# Mutating a minibinder against a bacterial NAD(P)H-hydrate dehydratase

The target, a bacterial NAD(P)H-hydrate dehydratase or possibly one domain of it: VFANLSQNQILIVDGGALTILARTSLSFPANQLILTPHQKEWEKLSGITIEKQKEDATASALTSFPQGTILVEKGPATRIWQVGQSDYYQLQ

The starting minibinder: SDDDDEEAREFVLALAAAYAEVLEAAADEEDDDEDEITVGEFTLEMRRGDRILRATLYVINGPPGLYTPKGFAALIAIMPRLGFRNISIRQ

All structures and binding effects here were computed rather than measured, so they may be mistaken.

## L to N at position 82

With N in place of L82, the first mutant ranked better and became the template. Neither side chain, in the binder's second helix, kept steady contact with the target. Elsewhere, binder E24 began to lean on target L91, but that distant change did not clearly explain the gain.

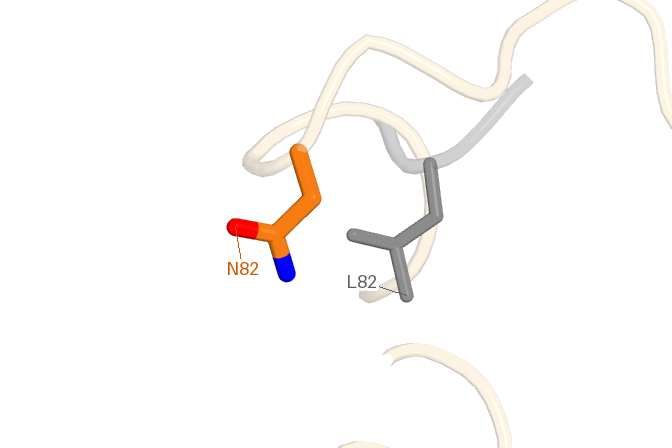
L to N at position 82, with the old binder laid onto the new pose and no target residue near enough to draw; close-ups show old side chains in gray, new ones in orange and target residues in blue. Here and below, any dashes link polar atoms that lie close in one sampled model; the text follows the consensus of the predictions, so the two can differ.

## A to K at position 17, I to N at 37, L to E at 57, Y to H at 58

This mutant ranked far worse, and no reliable complex emerged. In the template, the binder's loop residue I37 had rested on target A17 and I20, and its strand residue L57 on target I10 and I12. Putting polar groups against those greasy surfaces was plausibly costly, though we could not separate the four mutations.

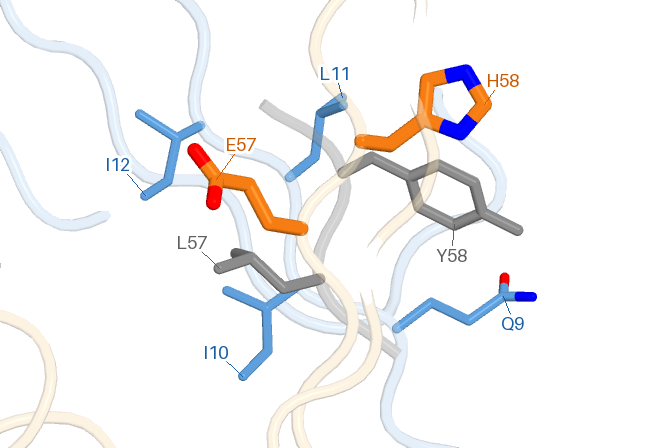
Y to H at 58 and L to E at 57, laid onto the template's pose beside target Q9, I10, L11 and I12.

## D to H at position 50

Replacing D50 with H left the ranking about the same, so the template stayed. This binder loop position had no lasting hold on the target with either residue, which may be why its charge mattered little.

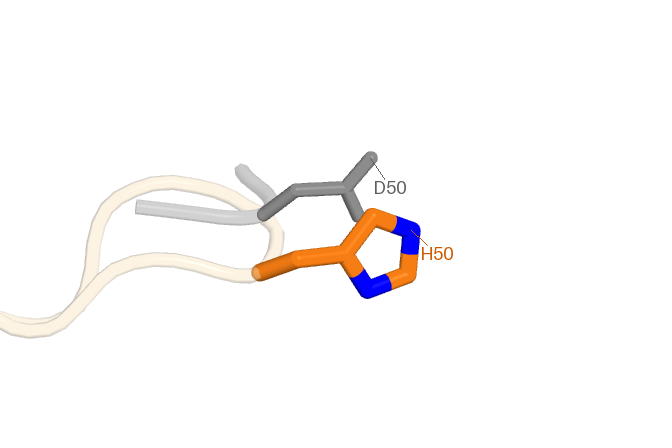
D to H at position 50, with no target residue close enough to show.

## L to I at position 57

Exchanging L57 for I made no real difference to predicted binding, and the template kept L. Both isomers, on the binder's second strand, lay against target I10 and I12, suggesting that either hydrophobic shape fitted. Binder E24 slipped off target L91 at no apparent cost.

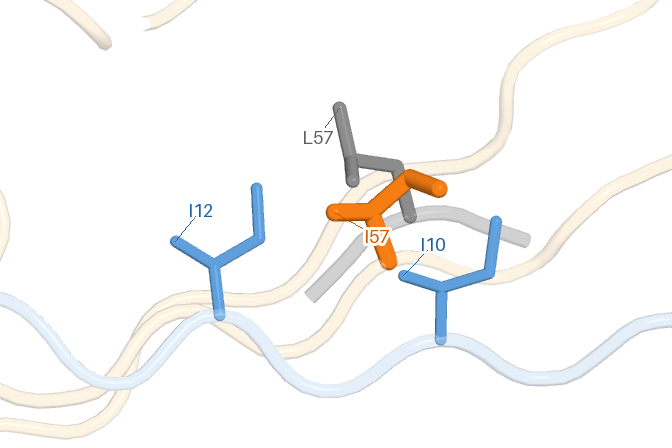
L to I at position 57, next to target I10 and I12.

## R to Q at position 54, T to K at 56, L to M at 57, N to Q at 61

Together these were predicted to bind far more weakly, and in a different pose. Binder T56 had made backbone hydrogen bonds to target N8 and I10, whereas K56 only grazed target D14 and A17. Binder M57 moved to target F2, L11, V13 and A17, and binder Q61 hydrogen-bonded to target Q9. The new contacts apparently could not replace the original strand pairing.

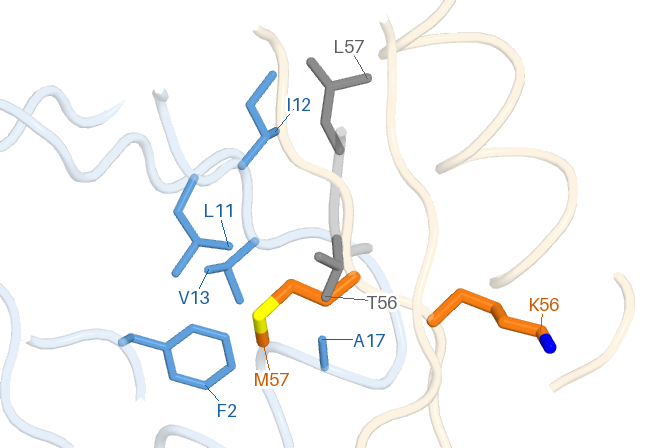
L to M at 57 and T to K at 56, with the old binder laid onto the new pose near target F2, L11, I12, V13 and A17.

## R to V at position 9, L to M at 13, E to P at 21, P to S at 63

Here the ranking fell sharply, and the binder could not be placed with confidence. Along its first helix, R9, L13 and E21 had touched target Q82, I70 and L91, respectively. Proline lacks the backbone NH that a helix needs, making P21 a reasonable suspect, but it was never tested alone.

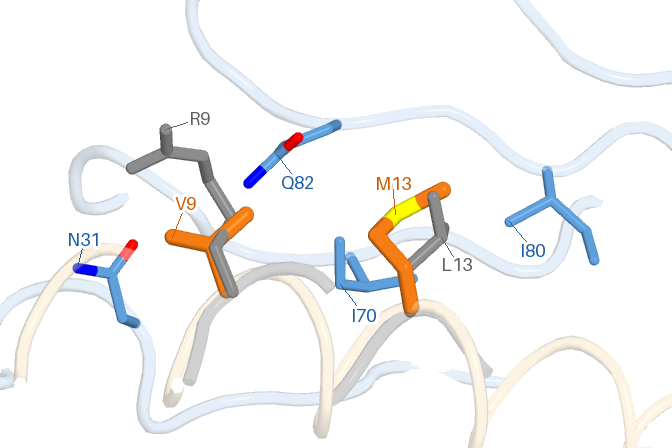
L to M at 13 and R to V at 9, near target N31, I70, I80 and Q82.

## A to E at position 17, E to R at 21, E to D at 30, L to I at 57

This mutant was predicted to bind more tightly, and all four mutations entered the new template. Binder A17 had merely brushed target I80 and L91. The longer E17 reached from the first helix to lie against target I80 and Y89, and hydrogen-bonded to that tyrosine. Binder R21 kept the contact with target L91, while binder E24 lost its own.

In the loop, binder E30 had found no steady partner. D30 settled against target H38 and formed a salt bridge with target K74, despite the like charge of target E41 nearby. Binder I57 stayed on target I10 and I12 and had been neutral alone, so the gain probably came from among the other three mutations.

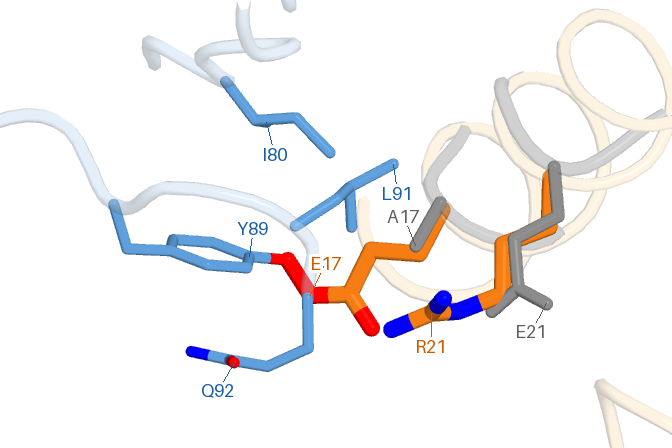
A to E at 17 and E to R at 21, beside target I80, Y89, L91 and Q92.

## V to R at position 59

With R for V59, we had what was expected to be a much weaker binder. The strand's valine had sat snugly on target I12, which arginine scarcely reached. Binder F11 and V12 also let go of target I10, and V12 of target I34, and new contacts to target N4 and Q82 did not compensate. A long, charged side chain seemed to unsettle this hydrophobic patch.

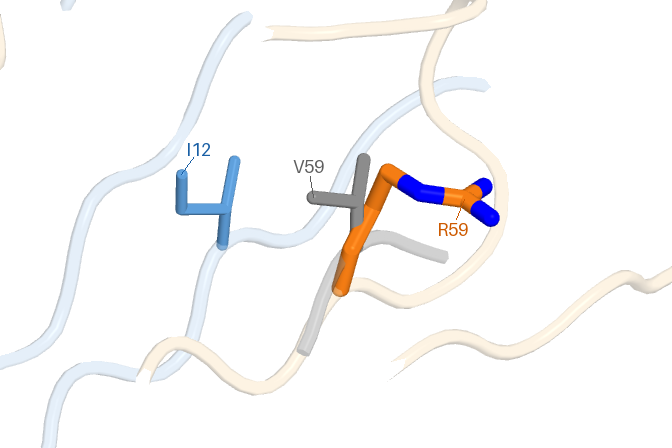
V to R at position 59, beside target I12.

## R to S at position 9, A to K at 16, E to D at 17, R to I at 54

These mutations ranked far below the template and yielded no trustworthy pose. Binder A16 had nestled against target I34 and I70, an unpromising place for a charged lysine. The shorter S9 and D17 may also have fallen short of the hydrogen bonds their predecessors made to target Q82 and Y89.

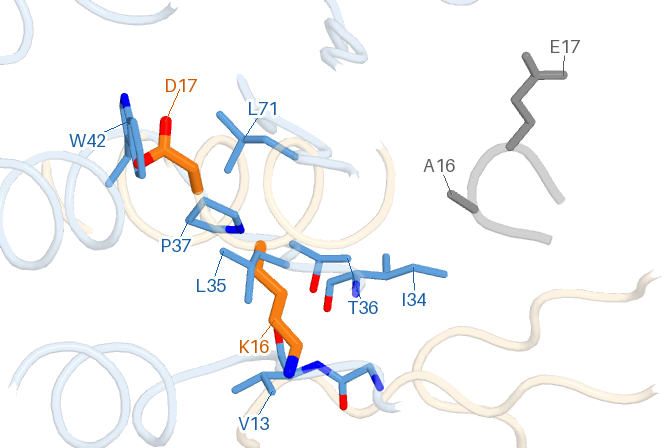
E to D at 17 and A to K at 16, laid onto the template's pose near target I12, V13, I34 and T36.

## R to E at position 9, A to L at 16, Y to F at 19, I to L at 57

Predicted binding was far weaker for this set, with no dependable complex to inspect. Binder Y19 had covered target I12 and T36 and hydrogen-bonded to target D14, and phenylalanine has no hydroxyl to offer. Leucine kept position 16 hydrophobic but may have crowded it. Charge reversal at position 9 further clouded the cause.

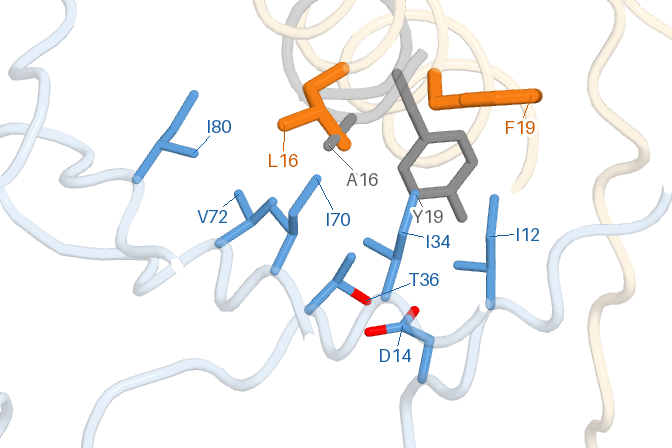
A to L at 16 and Y to F at 19, among target I12, D14, I34, T36 and I70.

## L to M at position 13, A to K at 16, Y to K at 19, D to Q at 32

This combination also ranked far worse, and its placement was uncertain. Binder D32 had no stable contact to lose, but L13, A16 and Y19 had lined the helix face against target I70, I34 and I12. Two lysines there would likely have been hard to bury.

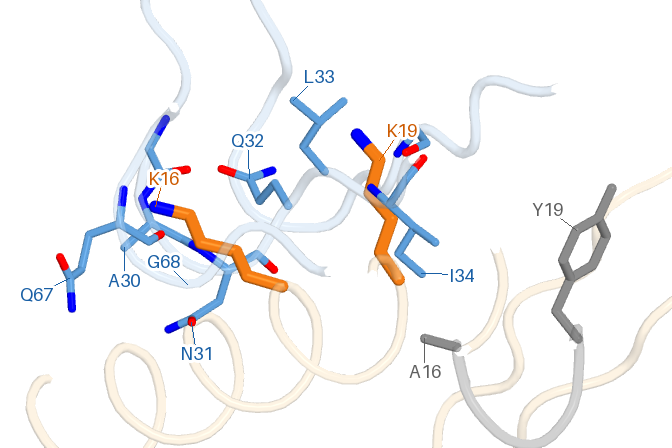
Y to K at 19 and A to K at 16, laid onto the template's pose near target L11, N31, L33 and I34.

## A to E at position 8

The mutant with E for A8 ranked level with the template and was not kept. On the first helix, alanine had just skimmed target N31, while glutamate hydrogen-bonded to target S6. Binder I52 gained backbone bonds to target N4 and S6, but binder F11 left target I10, so gains and losses may have cancelled.

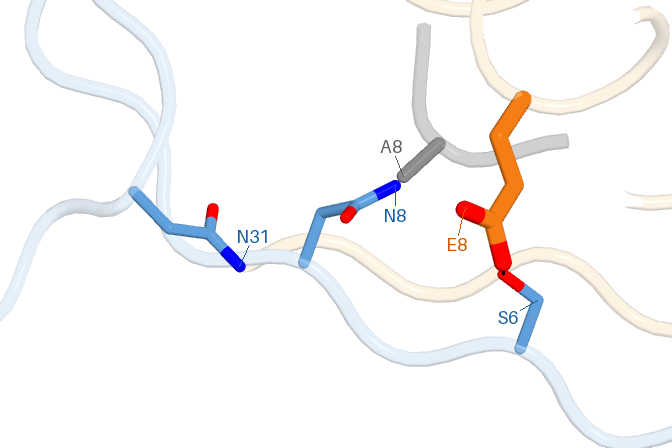
A to E at position 8, near target S6, N8 and N31.

## V to I at position 12

Enlarging V12 to I left predicted binding essentially unchanged, and valine stayed. This helix residue of the binder kept its contacts with target I10, N31, I34 and I70, and added Q32 and L33. There seemed to be room for another carbon, but no reward for it.

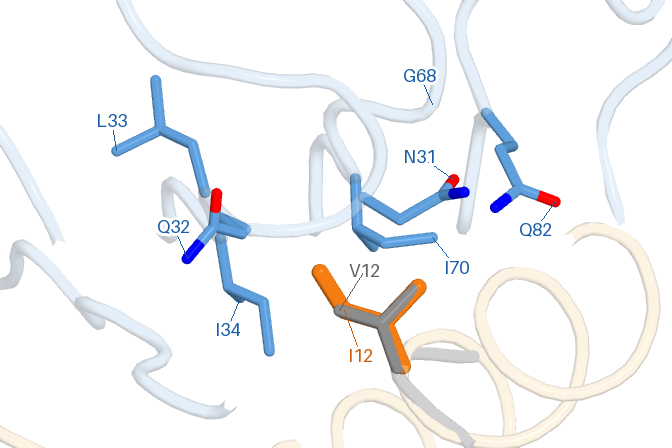
V to I at position 12, against target N31, Q32, L33, I34 and I70.

## L to E at position 15, R to Y at 21, I to Q at 37, T to S at 56

The result was expected to be a far weaker binder, with no convincing pose. Binder L15 had pressed on target I10 and I34, and binder I37 on target A17 and I20, so two hydrophobic contacts were handed to polar residues. That seemed a likelier cause than S56, since position 56 had bonded through its backbone.

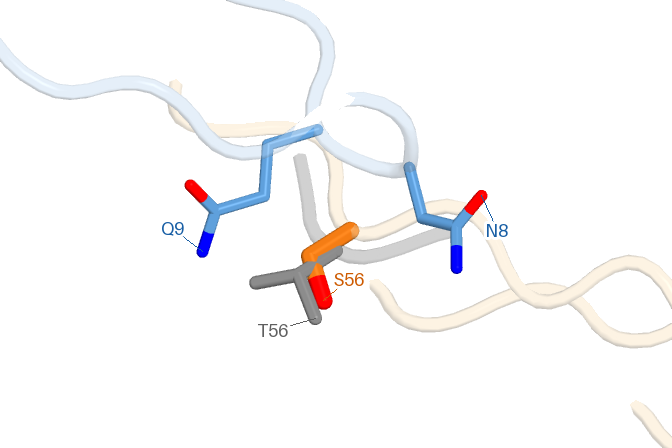
T to S at position 56, beside target N8 and Q9.

## L to A at position 23

Trimming L23 to A hardly moved the ranking, and the template was retained. The binder's helix lost this contact with target T36, along with the hydrogen bond from its E24 to target T78, while its Y19 closed in on target D14. Neither lost contact looked essential.

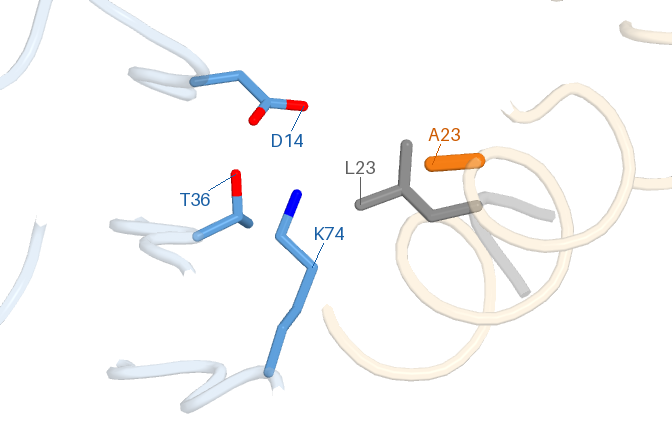
L to A at position 23, near target D14, T36 and K74.

## L to F at position 23, A to L at 55, I to T at 57, Y to I at 58

This mutant ranked much worse. Binder F23 lost target T36, though alanine had done so harmlessly. On the strand, L55 still touched target N8, and I58 kept its backbone bonds but traded target Q9 for L11. Binder I60 lost target V13. Binder T57 still met target I10 and I12, but with a smaller, more polar side chain, so poorer strand packing was one possible explanation.

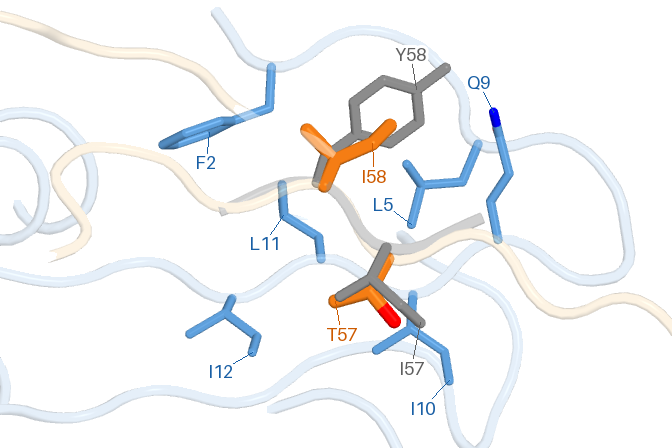
Y to I at 58 and I to T at 57, along target Q9, I10, L11 and I12.

## V to I at position 12, L to F at 13, L to Y at 15, E to W at 17

These larger helix residues were predicted to bind much more weakly. Binder F13 spread from target I70 to I80 and Y89, and binder W17 reached target L91 but gave up the hydrogen bond to Y89. Binder Y15 touched target I12 instead of I10 and I34. Isoleucine at 12 had been tolerated alone, so suspicion fell on the three aromatics.

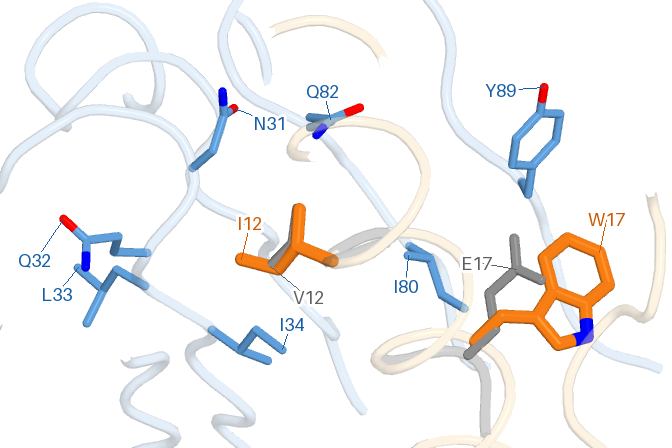
V to I at 12 and E to W at 17, near target N31, I34, I80 and Y89.

## A to Y at position 16

On its own, Y for A16 ranked far worse and left no credible pose. Alanine had fitted between the binder's helix and target I34 and I70, where a ring probably had no room. Tight space would also fit the earlier mutants carrying K or L here.

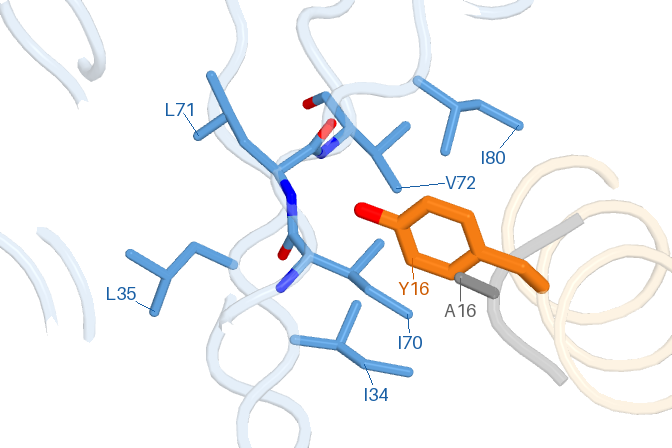
A to Y at position 16, near target I34, I70, V72 and I80.

## What the predictions favor

The best design combined L to N at position 82 with A to E at 17, E to R at 21, E to D at 30 and L to I at 57. It ranked far better than the start, with a confidently predicted interface.

Its sequence: SDDDDEEAREFVLALAEAYARVLEAAADEDDDDEDEITVGEFTLEMRRGDRILRATIYVINGPPGLYTPKGFAALIAIMPRNGFRNISIRQ

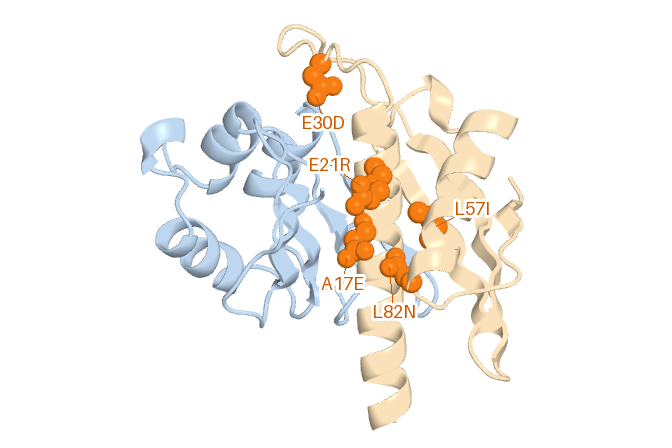
The final complex, with the target in pale blue, the binder in pale orange and side chains changed from the start as orange spheres.

The predictions favored a binder strand whose positions 56, 58 and 60 paired backbone to backbone with target N8 through D14. Beside it, they favored aliphatic side chains over target I10, I12, I34 and I70: V or I at binder position 12, L at 13 and 15, L or I at 57, V at 59 and, especially, a small A at 16. Binder I37 covered target A17 and I20.

Around that core, the favored design paired binder R9, E17, Y19 and D30 with target Q82, Y89, D14 and K74, respectively, though none of these polar pairings was tested alone. Positions 8, 23 and 50 each tolerated a substitution. The predictions argued against bulk at 16 and arginine at 59 and, less directly, against polar residues or added aromatics on the hydrophobic face. More contacts alone did not make a design rank better.